# An antibody Fv against a helix-turn-helix domain from Posidoniimonas corsicana

A helix-borne tryptophan, with an arginine beside it and a histidine one turn along, marks the site on our target, a helix-turn-helix domain protein from Posidoniimonas corsicana. Every structure and outcome here comes from computer prediction, and none from experiment.

Target sequence: MQQTTRVLDSCRLPVIHIDTLAEHLRVERRWIINHWLKYDGPAGPCPHWRDGQNTFFHVGDLDEWTHRRCLPENR

Starting Fv: VH: EVQLVESGGGLVQPGGSLRLSCAASGFTLSDYEMHWVRQAPGKGLEWVASIFAFINFIYYADSVKGRFTISADTSKNTAYLQMNSLRAEDTAVYYCARSDVGDEDILGALDYWGQGTLVTVSS VL: DIQMTQSPSSLSASVGDRVTITCRASQSIDDYLAWYQQKPGKAPKLLIYSASSLYSGVPSRFSGSRSGTDFTLTISSLQPEDFATYYCQQDDSLPYTFGQGTKVEIK

The two are predicted to dock like this:
């Protein structure tokens, strides 16, 4: 929690840490890993990158991917 | 305590439609991922569809895409499976089940199941 | 899709026997595997989650283990109430998939 907040403050970019995303979605981070990062359907896996043990998403990429994922063919 | 009760099964002709209901009690449905799992007579278990209603995250097995629609009515604490264009191979007992999305250890396991509702697709 | 290959498809055993059932994943699924018990005419019941964690209320004679992509359910001393069909299920990714089942019958 505190570590995640510090990473976000120091970057000050349009990015979100996986723990912050998990809190917003009301899921455990493993749910995001298993359902979004390991997604093997036509939309492809959710764009992300890692820095050590931390996983980040660009907010614009995340928004675009979640929109594509909601299309009927990607369900 | 936690309980899941399916209803809506019955006999239907090929090409017909049915709507299954899964009434949940003892927990808030939108806090969990809800699943439909079916079992053809004498056969094993097949996952069909899931919904996490809080974010409307939905996924289907390839065998049912385009024909089945999973949904939830959080005000009634009930999940649904609308089955259209039914085929003989859809004949099965349909179970609803839930999985935790917020517990790192038990995540994804189907911890509670209903007793099932029989769907028979026959001419 | 991740295929779960379960063996044997059936076995006969006596009360008191040690029973071992195996399940193999077609790719790595880490520890994201569950085991279920199903009796005729009843819904499945969760036994083991995360490959080796015993679900609440399940007797300690049940245990699970993993070696790579091979998973094992063990019943250390079979009891009369354990005659049932057992299924493994991966929860690593959607679509969730089950093994074909193992029927444990009285010898």
């Amino acid at each position: 929690m505190q570590q995640t907040t510090r990473v976000l403050d120091s970057c000050r970019l349009p990015v979100i840490h996986i723990d912050t995303l998990a809190e917003h979605l009301r899921v455990e981070r493993r749910w995001i890993i298993n359902h979004w990062l390991k997604y093997d359907g036509p939309a492809g896996p959710c764009p992300h990158w890692r820095d050590g043990q931390n996983t980040f998403f660009h907010v614009g990429d995340l928004d675009e991917w979640t929109h594509r994922r909601c299309l009927p063919e990607n369900r | 305590e936690v309980q899941l009760v399916e209803s809506g099964g019955g006999l239907v002709q090929p090409g017909g439609s049915l709507r299954l209901s899964c009434a949940a009690s003892g927990f808030t449905l939108s806090d969990y991922e809800m699943h439909w799992v079916r079992q053809a007579p004498g056969k094993g278990l097949e996952w069909v569809a899931s919904i996490f209603a809080f974010i409307n995250f939905i996924y289907y097995a390839d065998s049912v895409k385009g024909r089945f629609t999973i949904s939830a009515d959080t005000s009634k604490n009930t999940a649904y499976l609308q089955m259209n264009s039914l085929r003989a191979e859809d004949t099965a007992v349909y179970y609803c089940a839930r999985s935790d999305v917020g517990d790192e250890d038990i995540l994804g396991a189907l911890d509670y199941w209903g007793q099932g509702t029989l769907v028979t697709v026959s001419s | 899709d991740i295929q779960m290959t379960q063996s044997p498809s059936s076995l006969s055993a006596s009360v008191g026997d040690r029973v071992t059932i195996t399940c193999r994943a077609s790719q790595s699924i880490d520890d994201y595997l569950a085991w279920y018990q199903q009796k005729p005419g009843k819904a499945p019941k969760l036994l083991i989650y995360s490959a080796s964690s015993l679900y609440s209320g399940v007797p300690s004679r049940f245990s699970g283990s993993r070696s790579g992509t091979d998973f094992t359910l063990t019943i250390s001393s079979l009891q009369p109430e354990d005659f049932a069909t057992y299924y493994c299920q991966q929860d690593d990714s959607l679509p969730y998939t089950f093994g074909q089942g193992t029927k444990v019958e009285i010898k």

Antibody residues carry H: or L: for the heavy or light chain and are numbered sequentially along each; target residues have no prefix. At the start, CDR-H2 lies against Trp31 and reaches Arg69 and Arg75, CDR-H3 runs along Val27, Glu28 and Arg30, and the light chain meets Arg30, His35 and Lys38. Each mutant is made from and compared with the template, the best design so far.

## 1. H:Tyr59Arg/L:Tyr32Phe

What verdict would you give H:Tyr59Arg/L:Tyr32Phe? Unfavourable; predicted binding goes down.

In CDR-H2, H:Tyr59 rests against Tyr39, Arg69 and Arg75. Arginine keeps Tyr39 and forms a salt bridge with Asp40, but leaves both target arginines, plausibly repelled. In CDR-L1, phenylalanine preserves the packing on Arg30, while elsewhere H:Leu107 loses its backbone hydrogen bond to that residue. Either edit could be responsible.

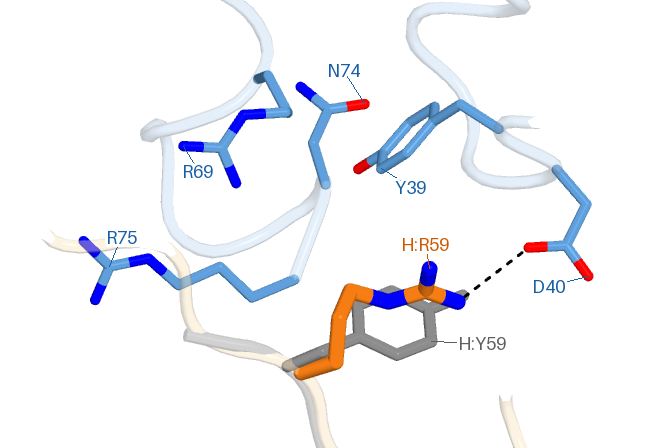
H:Tyr59Arg near Tyr39, Asp40, Arg69 and Arg75, with the old side chain gray, the new one orange and target residues blue. Here and below, any dashes link polar atoms that lie close in one sampled model; the text counts only contacts that most of the models share.

## 2. H:Glu33His/H:Leu107Arg

Does H:Glu33His/H:Leu107Arg improve predicted binding, or is it a liability? It's a severe liability.

In the template, H:Glu33 of CDR-H1 grazes Trp31 and His35, and H:Leu107 of CDR-H3 lies against Arg30 and Trp31. The mutant cannot be placed reliably, so its contacts are unknown. Removing an acid and adding a base near Arg30 may both suit this arginine-rich site poorly.

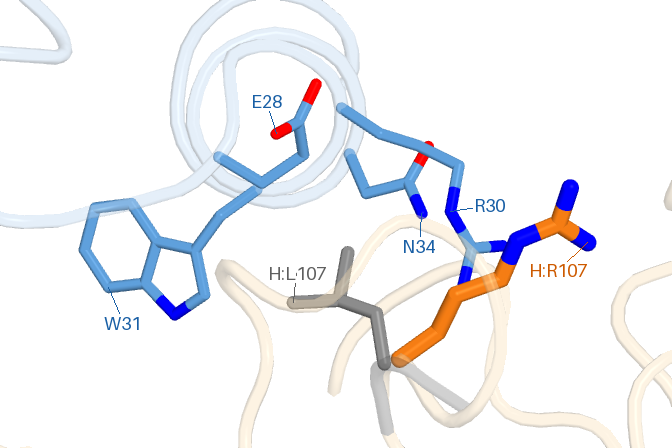
H:Leu107Arg, laid onto the template's pose, with Glu28, Arg30, Trp31 and Asn34.

## 3. L:Ser93Tyr

Is L:Ser93Tyr predicted to be beneficial, detrimental or neutral? Beneficial.

This CDR-L3 serine only brushes Asn34. Tyrosine reaches Lys38, whose long, positively tipped side chain is a natural partner for an aromatic ring. That seems to outweigh H:Tyr59 losing touch with Tyr39. This mutant becomes the template.

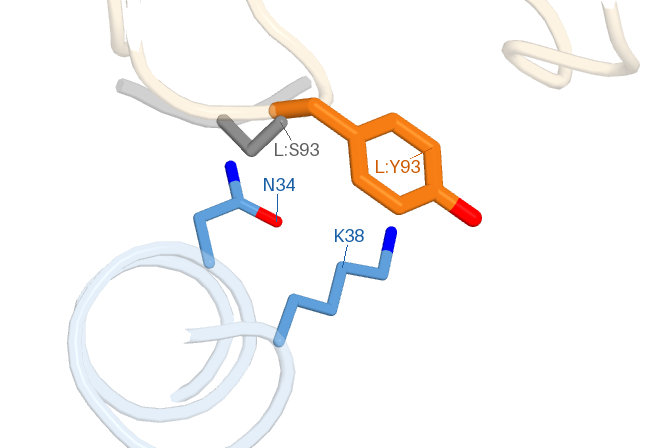
L:Ser93Tyr with Asn34 and Lys38.

## 4. H:Gly102Asn

How would you judge H:Gly102Asn? Neutral; predicted binding is flat.

The CDR-H3 glycine makes glancing contact with Glu28. Asparagine skims Arg26, Val27 and Glu28 without engaging them firmly. There appears to be room for a side chain, but this one adds little, and the template stays.

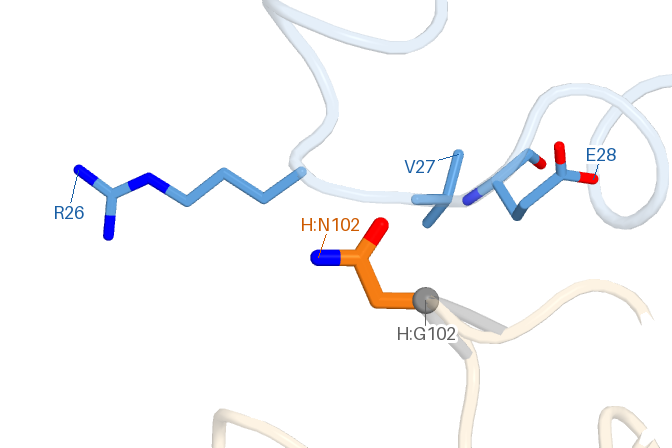
H:Gly102Asn beside Arg26, Val27 and Glu28.

## 5. H:Phe57Leu/L:Leu94Glu

Does H:Phe57Leu/L:Leu94Glu help or hurt? It hurts predicted binding badly.

The ring of H:Phe57 in CDR-H2 nestles among Trp31, His35, Trp36 and Arg69, and L:Leu94 in CDR-L3 also leans on His35. No dependable pose emerges for the mutant. Leucine may fill the aromatic cluster poorly, and glutamate may be costly to bury; the pair cannot tell us which matters more.

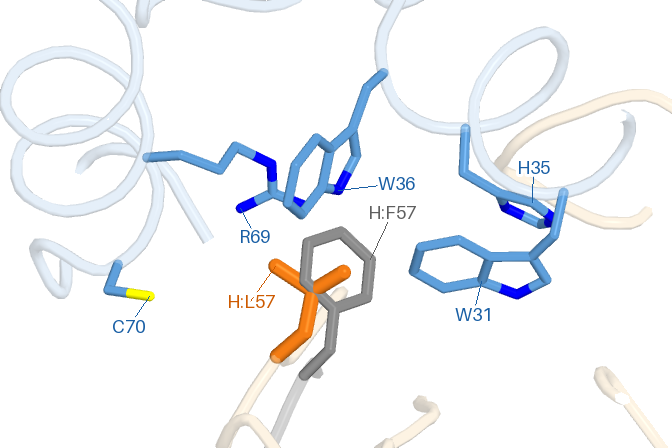
H:Phe57Leu among Trp31, His35, Trp36, Arg69 and Cys70.

## 6. H:Ile58Arg/H:Leu107Lys

Choose one label for H:Ile58Arg/H:Leu107Lys: beneficial, detrimental or neutral. Strongly detrimental, by prediction.

H:Ile58 in CDR-H2 lies against Arg75 and hydrogen-bonds to Arg69 through its backbone, while H:Leu107 adjoins Arg30. Both edits therefore bring positive charge toward target arginines. Repulsion is a reasonable inference, though the mutant's placement is too uncertain to check it.

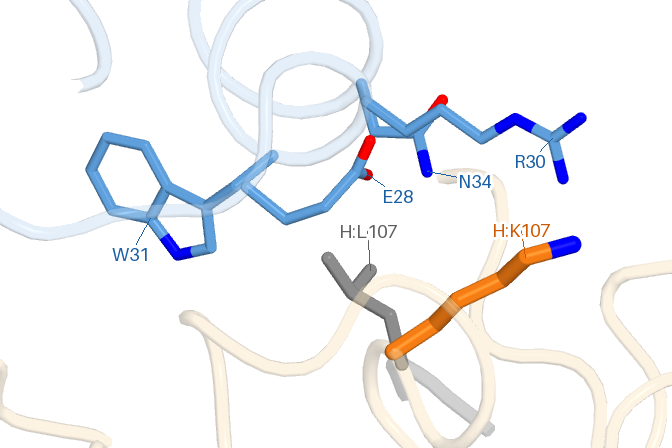
H:Leu107Lys with Glu28, Arg30, Trp31 and Asn34.

## 7. H:Ile55Val

What is your verdict on H:Ile55Val? Unfavourable; modelled binding falls.

In the template, this CDR-H2 isoleucine fits against Leu25 and Trp31. Valine, one carbon shorter, loses Trp31 and scarcely reaches Leu25. Both residues are hydrophobic, so reach is the likely difference.

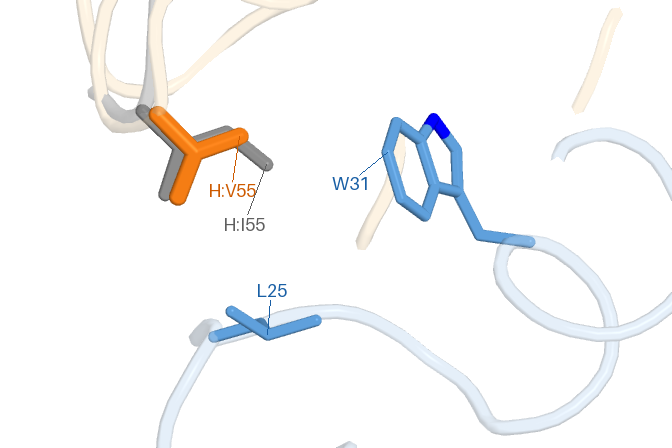
H:Ile55Val with Leu25 and Trp31.

## 8. L:Leu94Ile

Is L:Leu94Ile an improvement or a liability? It improves predicted binding.

Both isomers sit against His35, and the changes occur around them. H:Tyr59 now packs against and hydrogen-bonds to His35, and H:Phe57 reaches Cys70. Hydrogen bonds from H:Glu33 to His35 and from the H:Ile58 backbone to Arg69 disappear, as does H:Phe52's contact with Trp31. Branching nearer the backbone may let the neighbours settle better, but the contacts give no clear explanation. The edit joins the template.

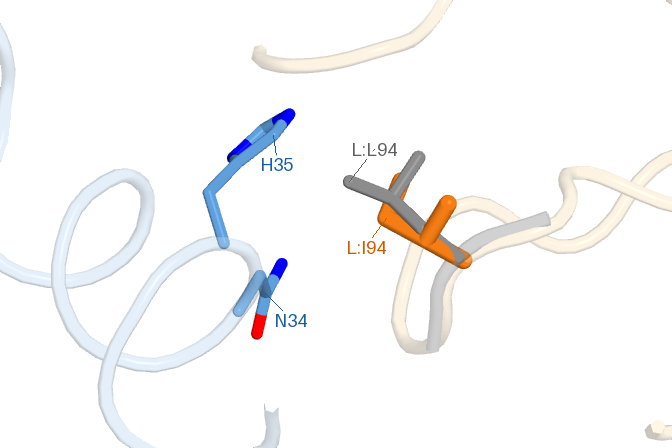
L:Leu94Ile with Asn34 and His35.

## 9. H:Phe52Tyr/H:Gly102Arg

Which label fits H:Phe52Tyr/H:Gly102Arg: beneficial, detrimental or neutral? Beneficial, according to the prediction.

In CDR-H2, H:Phe52 touches Val27. Tyrosine keeps that contact, recovers Trp31 and hydrogen-bonds to the backbone of Leu25 and Arg26, as its added hydroxyl allows. H:Arg102 lies along Arg26, which the glycine does not reach; arginines can stack despite their like charges. Neither edit is tested alone, and both are carried forward.

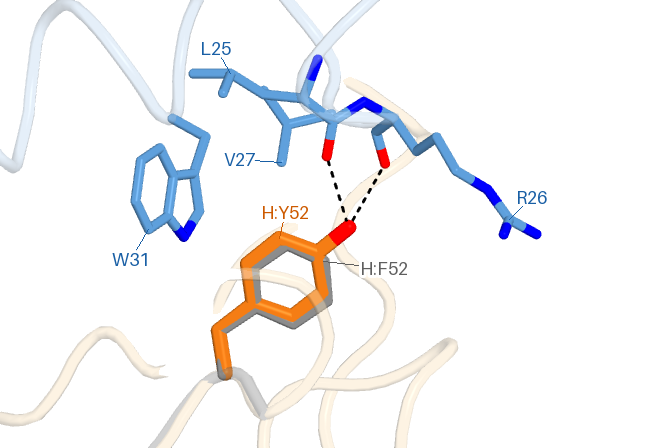
H:Phe52Tyr with Leu25, Arg26, Val27 and Trp31.

## 10. H:Phe57Ile/H:Leu107Tyr

What verdict does H:Phe57Ile/H:Leu107Tyr deserve? Very unfavourable; predicted binding drops sharply.

Isoleucine retains Trp31 but gives up His35, Trp36, Arg69 and Cys70. H:Tyr107 still covers Arg30 and Trp31, exchanging the backbone hydrogen bond to Arg30 for a hydrogen bond to Asn34. The vacated aromatic cluster looks the likelier cause, although the tyrosine may contribute.

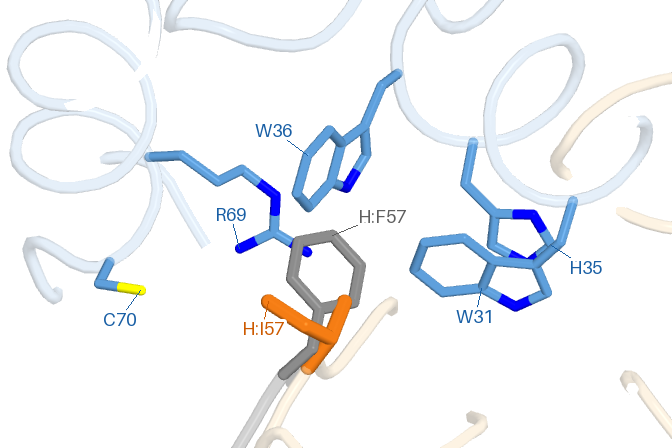
H:Phe57Ile among Trp31, His35, Trp36, Arg69 and Cys70.

## 11. H:Asp31Ile/H:Leu107Ser

Does H:Asp31Ile/H:Leu107Ser improve predicted binding or weaken it? Neither; it's neutral.

Isoleucine removes the salt bridge from H:Asp31 in CDR-H1 to Arg26, leaving only a light touch. H:Ser107 abandons Arg30 and Trp31 but hydrogen-bonds to Glu28. The changes could offset each other, or each could matter little. Neither is kept.

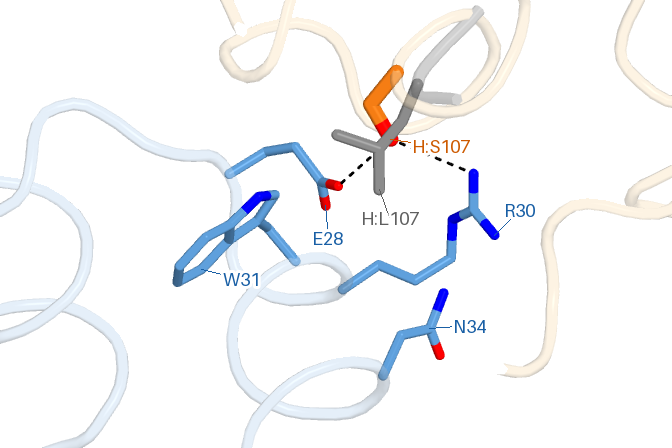
H:Leu107Ser with Glu28, Arg30, Trp31 and Asn34.

## 12. L:Tyr32Asp

Would you call L:Tyr32Asp beneficial, detrimental or neutral? Neutral, as modelled.

Aspartate replaces the ring's packing on Arg30 with a salt bridge. Meanwhile L:Asp91 loses its own salt bridge and backbone hydrogen bond to Arg30, and the L:Asp92 backbone lets go of Lys38. The new acid seems merely to take over a neighbour's role, and the template is unchanged.

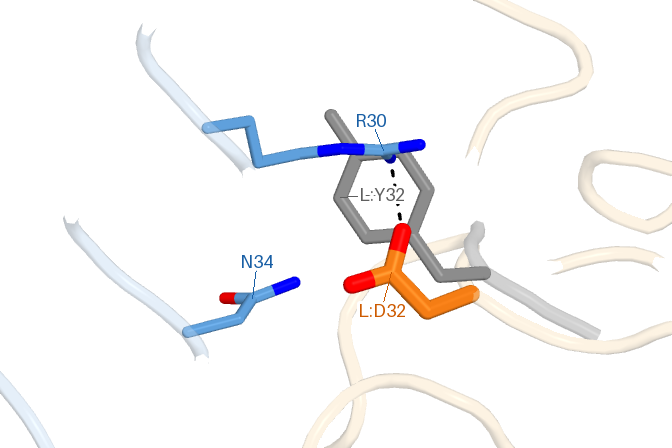
L:Tyr32Asp with Arg30 and Asn34.

## 13. H:Ile106Ser

How would you rate H:Ile106Ser? Neutral; predicted binding holds level.

Neither residue makes lasting contact with the target from this CDR-H3 position, which probably explains the tolerance. Next door, H:Leu107 loses its backbone hydrogen bond to Arg30 at no evident cost. The template keeps isoleucine.

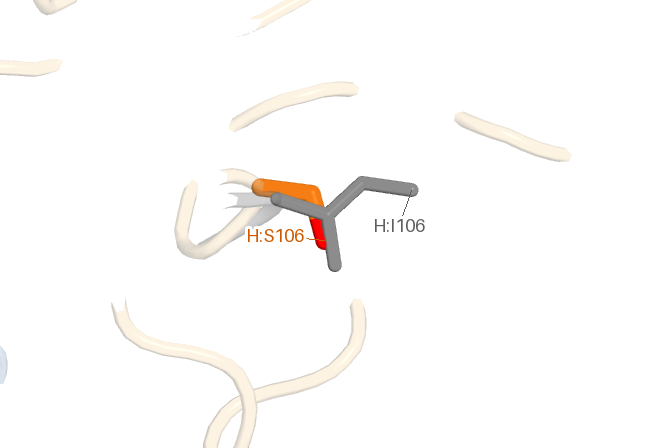
H:Ile106Ser, with no target residue close enough to draw.

## 14. H:Glu33Lys

Is H:Glu33Lys an asset or a liability? It's a major liability for predicted binding.

In the template, H:Glu33 hydrogen-bonds to Trp31, whose ring NH is a donor. Lysine cannot accept such a bond and reverses the charge, and the mutant has no trustworthy pose. This single edit suggests that the acid matters, and that its loss could have contributed in mutant 2.

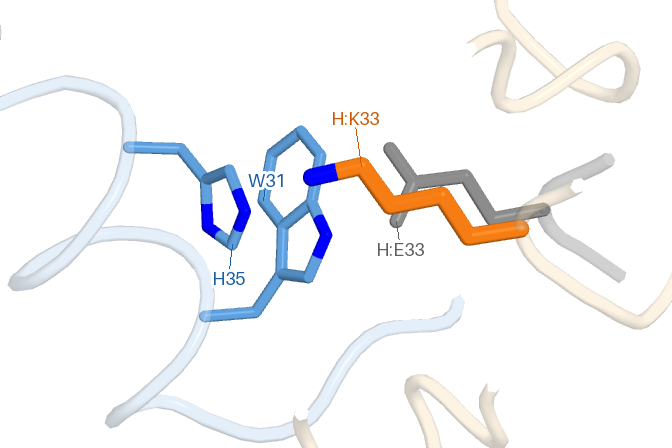
H:Glu33Lys with Trp31 and His35.

## 15. H:Asp105Gly/H:Leu107Ser

Pick a label for H:Asp105Gly/H:Leu107Ser: beneficial, detrimental or neutral. The prediction is neutral.

H:Asp105 in CDR-H3 hardly meets Arg30, whereas glycine makes a backbone hydrogen bond to Glu28. H:Ser107 bonds to Glu28 and Arg30 through both backbone and side chain. However, leucine's packing on Arg30 and Trp31 is gone, and H:Glu104 loses its hold on Glu28 and its backbone bond to Arg30. The exchange appears even, and the template stands.

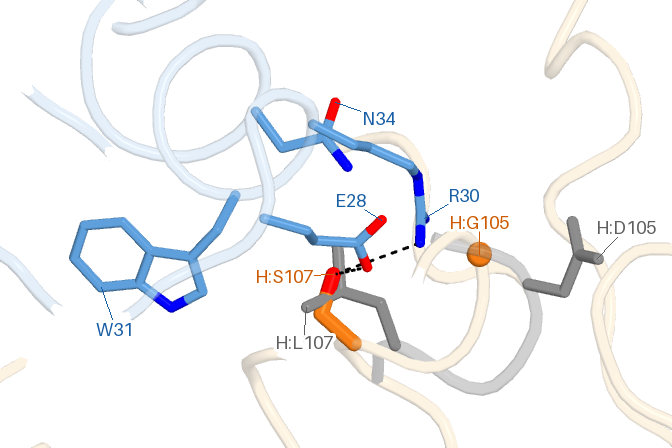
H:Asp105Gly/H:Leu107Ser with Glu28, Arg30, Trp31 and Asn34.

## 16. H:Leu107Ser

What verdict would you give H:Leu107Ser alone? Neutral; computed binding is essentially unchanged.

Serine keeps the backbone bond to Arg30 and trades packing on Arg30 and Trp31 for a hydrogen bond to Glu28. Leucine's bulk thus seems dispensable when a polar contact replaces it. By inference, the partner edits in mutants 11 and 15 also cost little. Leucine stays in the template.

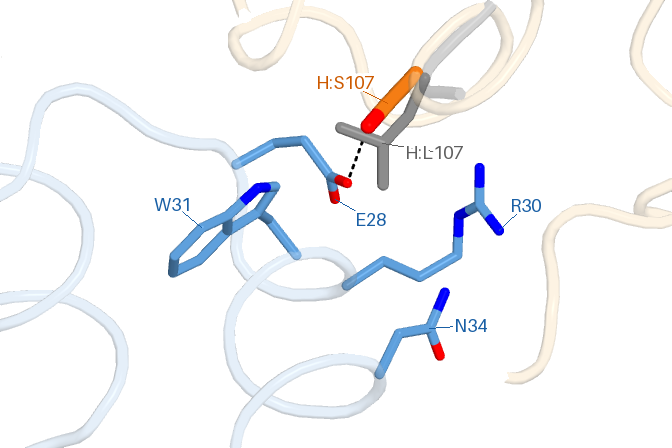
H:Leu107Ser with Glu28, Arg30, Trp31 and Asn34.

## 17. H:Ile55Ser

Does H:Ile55Ser improve binding, or is it a liability? It's a predicted liability.

Serine only grazes Leu25 and Trp31, where isoleucine packs. Nearby, H:Phe57 slips off His35 and onto Thr66, and H:Tyr59 loses its hydrogen bond to His35. Together with valine, this suggests that the position needs enough nonpolar length to span the gap.

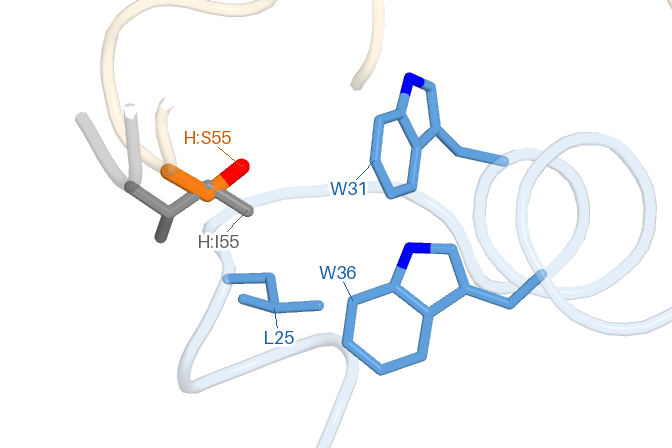
H:Ile55Ser with Leu25, Trp31 and Trp36.

## 18. H:Phe57Val/H:Arg102Tyr

Is H:Phe57Val/H:Arg102Tyr beneficial, detrimental or neutral? Heavily detrimental to predicted binding.

Valine holds only Trp31 from the phenylalanine's cluster, and H:Tyr102 rests on Val27 where arginine meets Arg26. Heavy-chain contacts with Arg75 also thin out. Every mutant lacking H:Phe57 fares far worse, which points to the ring, although each carries a second edit.

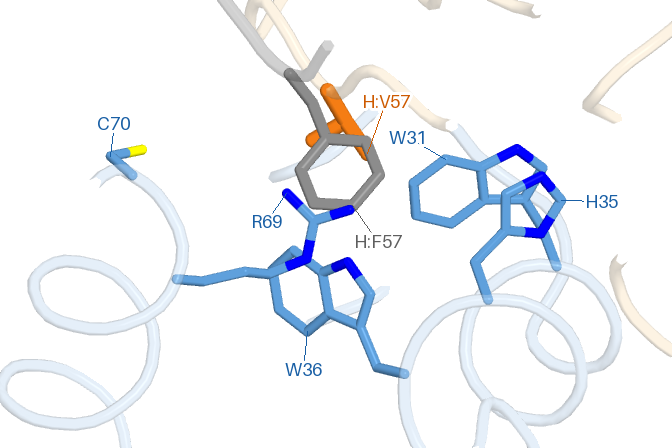
H:Phe57Val among Trp31, His35, Trp36, Arg69 and Cys70.

## What this target wants

The best design is mutant 9, which carries H:Phe52Tyr/H:Gly102Arg/L:Ser93Tyr/L:Leu94Ile. It is predicted to bind far better than the starting Fv, with a confidently modelled interface.

Final Fv: VH: EVQLVESGGGLVQPGGSLRLSCAASGFTLSDYEMHWVRQAPGKGLEWVASIYAFINFIYYADSVKGRFTISADTSKNTAYLQMNSLRAEDTAVYYCARSDVRDEDILGALDYWGQGTLVTVSS VL: DIQMTQSPSSLSASVGDRVTITCRASQSIDDYLAWYQQKPGKAPKLLIYSASSLYSGVPSRFSGSRSGTDFTLTISSLQPEDFATYYCQQDDYIPYTFGQGTKVEIK

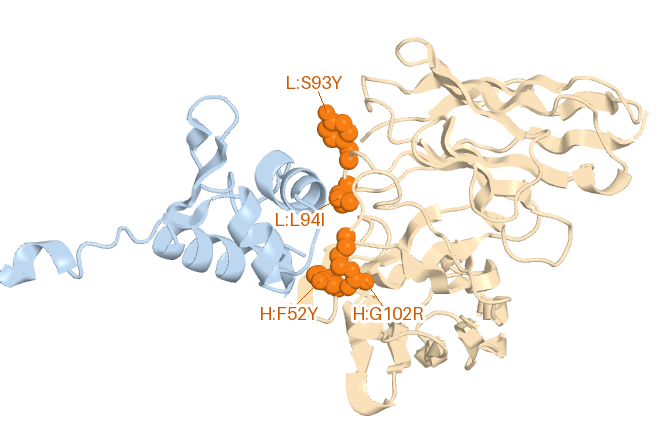
The final complex, with the target pale blue, the binder pale orange and side chains that differ from the start as orange spheres.

The predictions favour a closely fitted surround for Trp31 and His35: an aromatic ring at H:57, isoleucine at H:55 and L:94, and glutamate at H:33 to hydrogen-bond with Trp31. H:Tyr59 adds a hydrogen bond to His35. At the edges, they favour tyrosine at L:93 against Lys38, and the pairing of H:Tyr52, bonded to the Leu25 and Arg26 backbone, with H:Arg102 along Arg26.

Arg30 is already served by L:Asp91 and L:Asp92, and another acid at L:32 brings no predicted gain. H:106 and H:107 both accept serine, and H:31 and H:105 appear tolerant too.

The predictions argue against shortening H:55 or putting lysine at H:33. On the weaker evidence of paired edits, they also discourage aliphatic residues at H:57, glutamate at L:94, and positive charge at H:58, H:59 or H:107, close to the target's arginines.